The target is a phosphoserine phosphatase from Actinomycetes.

Target sequence: MGHLHIFDMDGTLLTGTTANLEIARHLGTLPELHDLEARFATGALDTRAFSTEIHRLWRDLTPAIVATAYTDATWLTGIADVCADIHARGEHSAVITMSPDFFAHHLLDLGFDHVIASRFPPMPFTGTLDPTGILTPADKVHIAERLRTRHALTPAQCTAYGDSMSDAPLFRHLTNTLAVNADHHLVDIAALHYNGTDLTAAYALARTFQAT

Starting minibinder sequence: EELSWRERFEERWQALFARFSRSDGDDDDADEQFNAYIDYFFENFDEYEAELEDDPLFDELLDQ

Modelled complex:
């Protein structure tokens, strides 16, 4: 039968970095990003306020800068090979990320069936950002359920790959869960874990969920 | 002003995430707070889903 493989992007497919960090490196805005992230982590900014500040920070962002940030980022090896194997088996692959669509949609070129990301307006950013399009950890569970039901799959036919506590609701929702280079809190709730730089190795480990 | 269920979940998650990010050695409490959040999330997930029923956002995101 079928199967759905659900991947987070930041810290999972990207190793040791996030889309926001890579964009900040190429815009020269690392100090500003660090300040925003610190204020968000302490609760001084809610998601709506954070989304507004990050949109303002990106007023000079262009598609060319994004493409360079994507190309220069550190990805796990073997992503395209994993997507090809999933497809060859008649299974489905998805990325669900809270990171911006204009960065994450580049992953479609690697063979993912779905890339679901926070919705941003076209560049250049000249107005206020509508924060309702910014995805949350709860939204990851909702999106996973919509993809699962669209493909007529049971929860046991889904595998989640993640690295951080933003993946924790999804990891508690599903049983087939693989922590990838994850912080110890997510490792503690995951069924399996992988540390390394090769997605084909992580994927081979995750396929043991599908063994009888 | 009344918060949506999406906003209520995010507010609770942000408070929990900030606690984990501090790493103040309050580990005995962290598992309890995490489990309380997960209980809160799944206890109210149907209401959250009902709010999304007429919201085209996720239909649009998935139809790309």
């Amino acid at each position: 039968m079928g199967h759905l493989h659900i991947f987070d992007m930041d810290g999972t497919l990207l190793t040791g970095t996030t889309a926001n960090l890579e964009i900040a490196r190429h815009l020269g805005t690392l100090p500003e990003l660090h300040d925003l992230e610190a204020r968000f982590a302490t609760g001084a900014l809610d998601t709506r306020a954070f989304s507004t500040e990050i949109h303002r920070l990106w007023r000079d962002l262009t598609p060319a800068i994004v493409a360079t940030a994507y190309t220069d980022a550190t990805w796990l090896t073997g992503i395209a090979d994993v997507c090809a194997d999933i497809h060859a088996r008649g299974e489905h692959s998805a990325v669900i990320t809270m990171s911006p669509d204009f960065f994450a949609h580049h992953l479609l070129d690697l063979g993912f069936d779905h890339v679901i990301a926070s919705r941003f307006p076209p560049m250049p950013f000249t107005g206020t950002l509508d924060p309702t399009g910014i995805l949350t950890p709860a939204d990851k569970v909702h999106i996973a359920e919509r993809l699962r039901t669209r493909h007529a799959l049971t929860p046991a036919q889904c595998t989640a790959y993640g690295d951080s506590m933003s993946d924790a609701p999804l990891f508690r929702h599903l049983t087939n869960t693989l922590a990838v280079n994850a912080d110890h809190h997510l490792v503690d709730i995951a069924a399996l874990h992988y540390n390394g730089t090769d997605l084909t190795a992580a994927y081979a480990l995750a396929r043991t969920f599908q063994a009888t | 002003e009344e918060l949506s269920w999406r906003e209520r979940f995010e507010e609770r998650w942000q408070a929990l995430f900030a606690r984990f990010s501090r790493s103040d050695g309050d580990d005995d409490d962290a598992d309890e707070q995490f489990n309380a959040y997960i209980d809160y999330f799944f206890e109210n997930f149907d209401e959250y889903e009902a709010e999304l029923e007429d919201d085209p956002l996720f239909d649009e995101l998935l139809d790309q």

All structures and binding outcomes described here came from computer models, and none was measured.

## Trial 1: A18K and E60Q

In the starting design, the current lead at the outset, A18 on helix 1 rested against target T42, and E60 on helix 3 formed a salt bridge with target R119. The two mutations produced a large predicted loss. K18 still reached target T42, but Q60 had no lasting partner. Removing the charge pair may have contributed, although the bulkier lysine could share the blame.

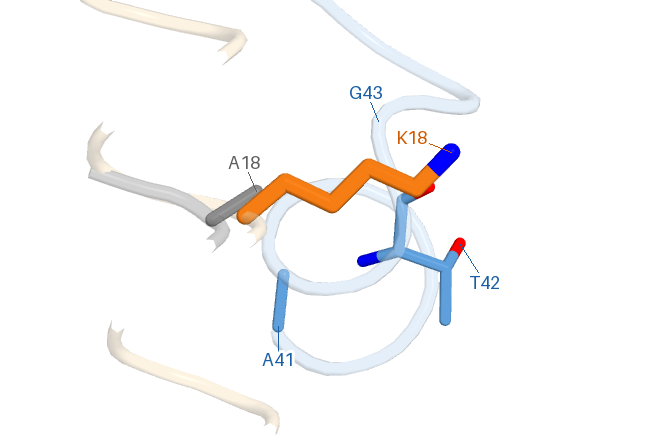
A18K beside target A41, T42 and G43, with the old side chain gray, the new one orange and target residues blue. These views use one predicted model apiece and draw its polar contacts as dashes; some don't hold up in repeat predictions, and the text doesn't count them.

## Trial 2: R6N and F9W

On helix 1, R6 made a salt bridge with target D139 and hydrogen bonds to the backbone of target T132 and I134, while F9 touched target A138. The variant ranked far worse and could not be placed reliably on the target. Asparagine lacks arginine's reach and charge, and tryptophan needs more room than phenylalanine, so either could have been responsible.

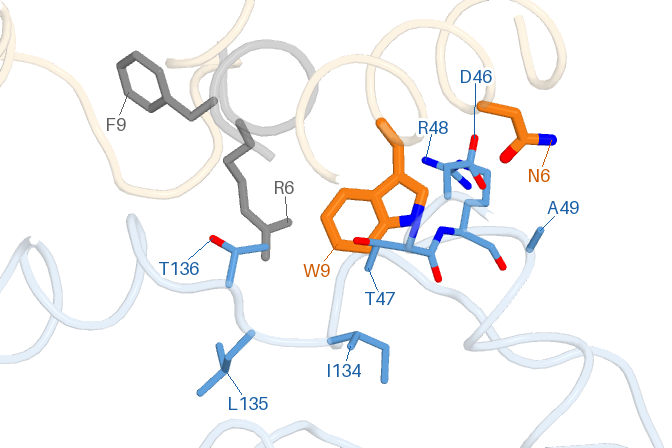
R6N and F9W overlaid on the current lead's pose, near target R48, I134 and T136.

## Trial 3: Q14H and D63N

Q14 lay against target F40 and D46 and hydrogen-bonded to the backbone of target L45. Near the binder's C-terminus, D63 paired with target R150. The predicted effect was strongly negative, and the binding position became uncertain. Neutral asparagine cannot form a salt bridge, and a rigid histidine ring may not reproduce glutamine's hydrogen bond.

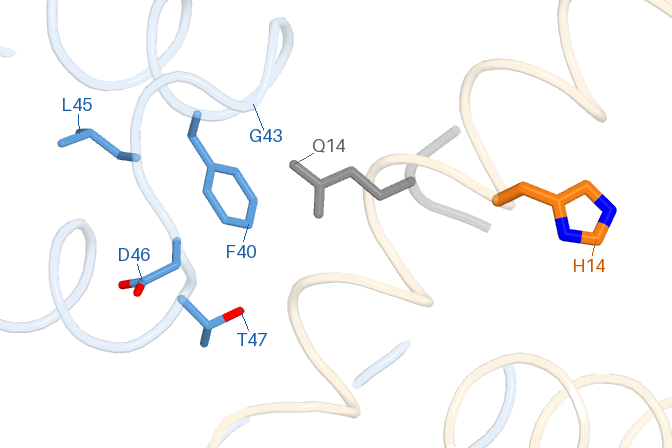
Q14H with target F40, L45, D46 and T47.

## Trial 4: I38L and F58Y

I38 on helix 2 contacted target P169 and R172, while F58 on helix 3 nestled among target D139, H142, I143 and R146. This pair was far inferior by the score, and the model offered no trustworthy arrangement. Leucine only shifts a branch point, whereas tyrosine adds a hydroxyl that may fit poorly in a close site. The trial could not separate the two effects.

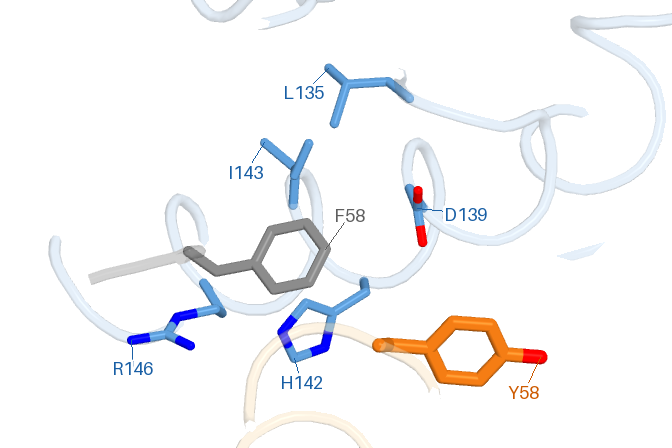
F58Y superimposed on the current lead's pose, among target D139, H142, I143 and R146.

## Trial 5: F34A and D59E

The ring of F34 on helix 2 covered target M165 and A168, and D59 formed a salt bridge with target R146. The mutations were predicted to impair binding severely. E59 preserved the salt bridge, but A34 only grazed target M165. Lost hydrophobic burial was the likelier cause, since a methyl group covers little of the surface that a ring does.

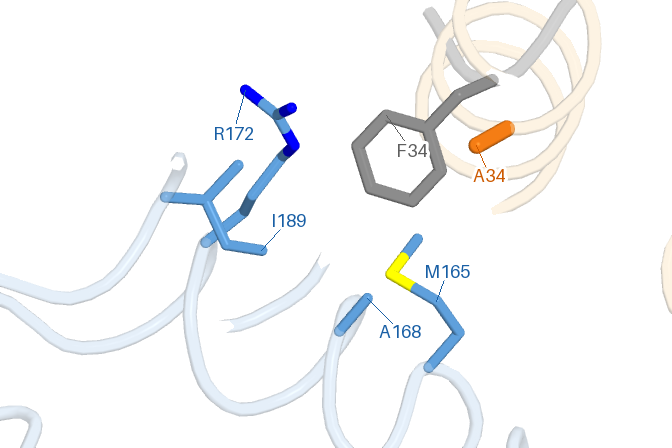
F34A facing target M165, A168, R172 and I189.

## Trial 6: E49D and F58L

E49 on helix 2 leaned on target H142 and hydrogen-bonded to it, and F58 met the same histidine along with target D139, I143 and R146. The result was a predicted loss. D49 kept the hydrogen bond without the close packing, and L58 merely brushed target L135 and D139. The two smaller side chains probably left target H142 less well enclosed.

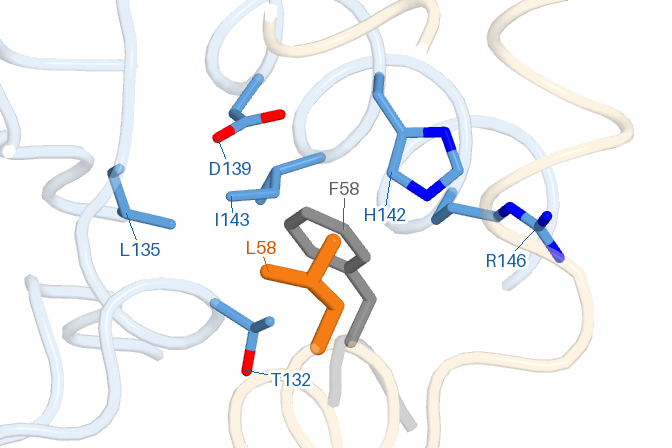
F58L with target L135, D139, H142, I143 and R146.

## Trial 7: W13Y and F41W

W13 on helix 1 sat against target P137 and S166, and F41 on helix 2 against target A138 and V141. The design ranked much worse, with its placement left in doubt. Both positions stayed aromatic, but one ring system shrank and the other grew, suggesting that shape mattered at one or both of these neighbouring sites.

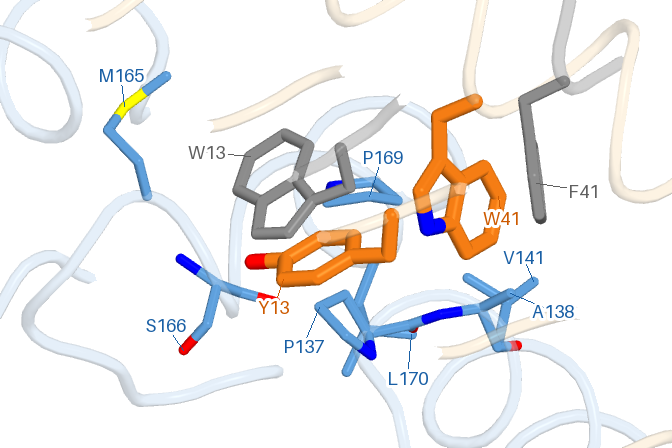
W13Y and F41W laid onto the current lead's pose, near target P137, A138, V141 and S166.

## Trial 8: Q14D and F58M

Q14 touched target F40, L45 and D46, while F58 occupied its site between target D139 and R146. A large predicted loss followed. D14 hydrogen-bonded to target T47, displacing the bond made there by binder E10, and brought its negative charge close to target D46. M58 kept much of the ring's packing but missed target R146. Charge repulsion and a looser fit were both plausible costs.

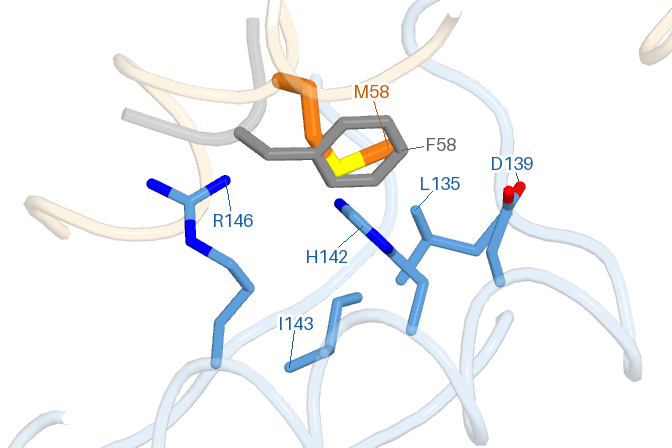
F58M alongside target D139, H142, I143 and R146.

## Trial 9: R6H and F58S

R6 and F58 both contacted target D139, the former through a salt bridge and the latter through its ring. The variant was much inferior by the score, and no dependable binding geometry emerged. Histidine is shorter than arginine and usually neutral, and serine offers little nonpolar surface, so this region may have lost both charge pairing and packing.

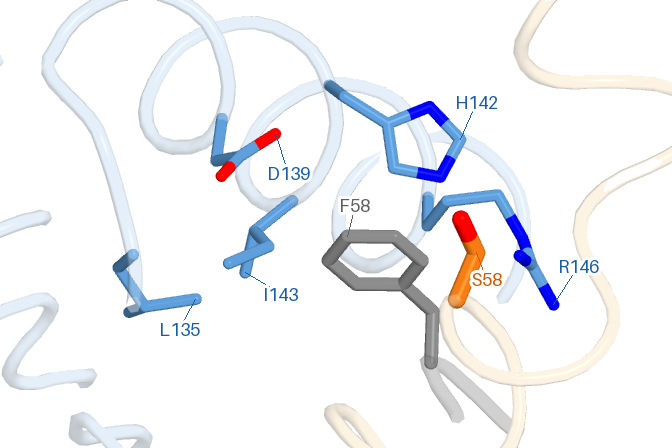
F58S with target L135, D139, H142, I143 and R146.

## Trial 10: E10Y and L57V

E10 on helix 1 hydrogen-bonded to target T47 and also touched target T136. L57 on helix 3 skimmed target R119, T132 and G133. The predicted effect was negative. Y10 lay against target F40, T47 and T136 without the hydrogen bond, V57 remained marginal, and binder F58 lost touch with target R146. Valine's poor helix propensity may have mattered, but the contacts gave no clear explanation.

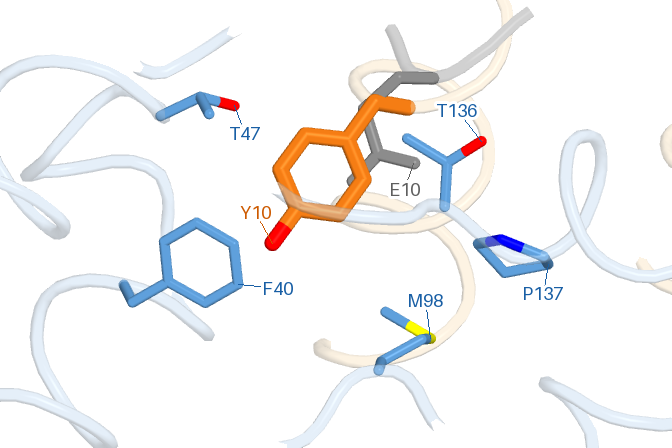
E10Y near target F40, T47, T136 and P137.

## Trial 11: Q14S and F58W

Q14 bridged target F40, D46 and the backbone of L45, and F58 fitted against target D139, H142, I143 and R146. The pair was predicted to impair binding greatly. S14 made no consistent contact. W58 retained phenylalanine's partners and added target L135, but binder Y48 stopped packing against target H142. Serine was probably too short, and the larger ring may have disturbed its neighbours.

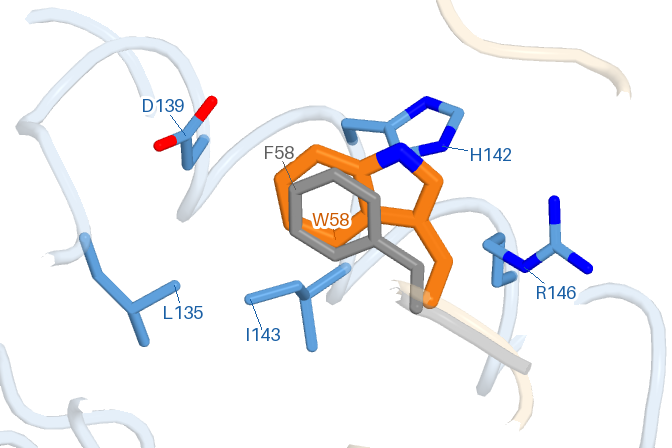
F58W among target L135, D139, H142, I143 and R146.

## Trial 12: Y37G and F42L

On helix 2, Y37 lightly touched target P169, and F42 rested on target R172 and H173. The ranking was essentially unchanged, and the starting design remained the current lead. G37 made no stable contact, and L42 held only target R172. However, binder F45 took over target H173 and binder D39 formed a salt bridge with target R172, so neighbours may have compensated for the missing rings.

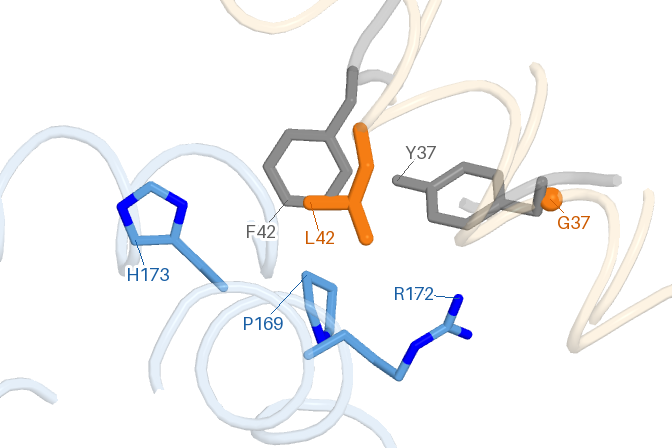
Y37G and F42L opposite target P169, R172 and H173.

## Trial 13: L52F and L62R

L52 on helix 2 touched target H142. L62 on helix 3 lay against target R146, L147 and R150, with its backbone hydrogen-bonded to the last. The predicted loss was large, and the modelled complex was unreliable. An arginine at position 62 could be repelled by the target's arginines, while phenylalanine could crowd target H142.

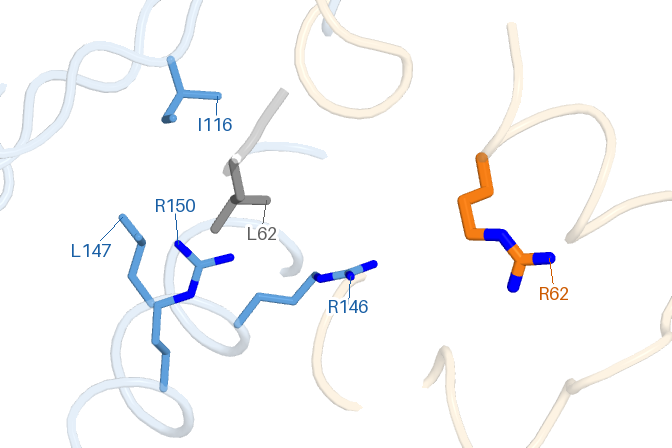
L62R overlaid on the current lead's pose, with target I116, R146, L147 and R150.

## Trial 14: E7D and L62Y

E7 on helix 1 formed a salt bridge with target R48, and L62 sat against target L147 and the flanking R146 and R150. This variant ranked far worse, and its position on the target was unresolved. Aspartate may have been too short for the salt bridge. Alternatively, tyrosine, like arginine before it, may have been too large and polar for leucine's place.

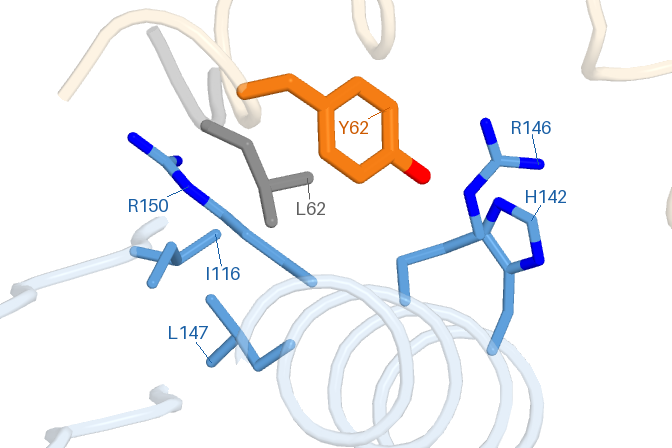
L62Y beside target I116, R146, L147 and R150.

## Trial 15: E10T and F42H

E10 contacted target T47 and T136, with a hydrogen bond to the former, and F42 covered target R172 and H173. The result was a predicted gain, and the variant became the current lead. T10 kept only target T136, and H42 only target R172. Elsewhere, binder Y37 settled onto target P169, binder F45 reached target H173, and the backbone of binder E53 hydrogen-bonded to target R146. The smaller side chains may have let helix 2 seat better, although neither mutation could be credited alone.

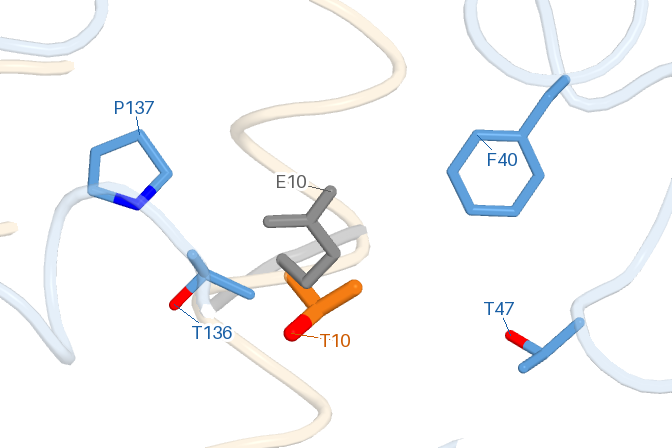
E10T with target F40, T47, T136 and P137.

## Trial 16: D31N and L57D

In the current lead, D31 on helix 2 hydrogen-bonded to target H185, and L57 lightly contacted target R119, T132 and G133. The predicted effect was sharply negative. N31 only grazed the histidine, D57 came close to the like-charged target D130, and binder L52, E53 and F58 all lost contacts with target R146. Repulsion and the missing hydrogen bond may both have contributed.

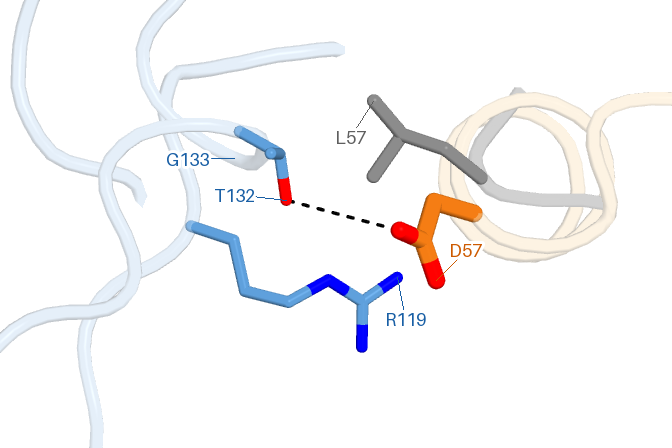
L57D near target R119, T132 and G133.

## Trial 17: A18G and Y48Q

A18 now touched target A41, while Y48 on helix 2 lay against target A138 and H142 and hydrogen-bonded to target D139 and the adjacent backbone. The variant was far inferior by the score. The binder shifted, Q48 engaged only target H142, and G18 made just glancing contacts. Binder F20 and F34 also lost target H185. Tyrosine's ring and hydroxyl probably helped fix the orientation, though glycine could also have loosened helix 1.

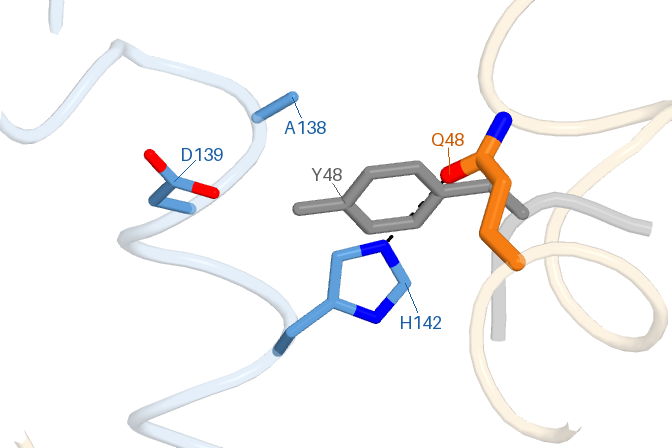
Y48Q with target A138, D139 and H142.

## Trial 18: F17L and I38L

F17 on helix 1 rested against target A41, and I38 against target A168, P169 and R172. Together the mutations were predicted to improve binding, and both entered the current lead. L17 kept its partner, L38 retained target A168 and P169, and binder A18 gained a backbone-to-backbone hydrogen bond with target A41. The smaller residue at 17 may have allowed a closer approach. I38L had also appeared in trial 4, so suspicion there shifted toward F58Y, although the background differed.

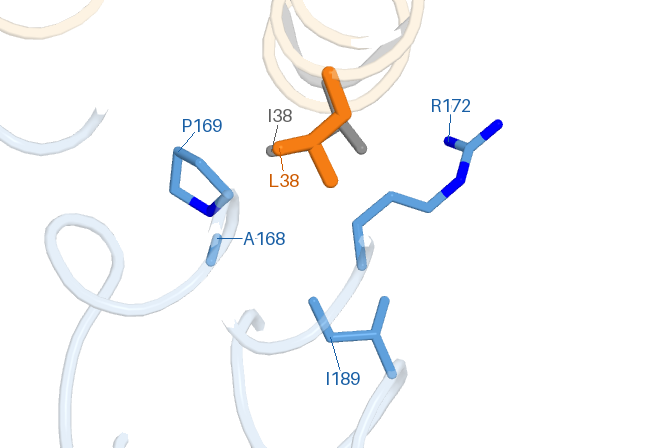
I38L facing target A168, P169, R172 and I189.

## The final design

The best design overall carried E10T, F17L, I38L and F42H. It ranked far better than the start, and its interface was modelled with confidence.

Final sequence: EELSWRERFTERWQALLARFSRSDGDDDDADEQFNAYLDYFHENFDEYEAELEDDPLFDELLDQ

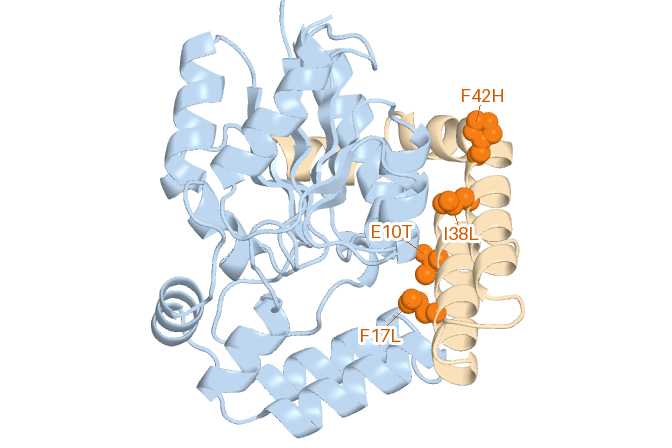
The final complex, with the target pale blue, the binder pale orange and the mutated side chains as orange spheres.

## What the predictions favor

Because mutations came in pairs, preferences at single positions remain inferences. The predictions favor an aromatic core: binder W13 on target P137 and S166, F34 on target M165 and A168, F41 on target A138 and V141, and Y48 and F58 around target D139 and H142. Every variant that replaced F58 ranked worse, whether the substitute was smaller, larger or more polar. Binder position 62 appears to suit a compact hydrophobic residue against target L147.

Around that core, the models favor keeping binder R6 on target D139, Q14 on target F40, D31 on target H185, and the acidic D59, E60 and D63 opposite target R146, R119 and R150. Modest side chains fit best at binder positions 10, 17 and 42, with leucine accommodated at 38 and alanine retained at 18.

The changes to avoid, by these predictions, are resizing the core rings, neutralizing salt bridges, placing acids near target D46 or D130, and placing a basic residue between target R146 and R150.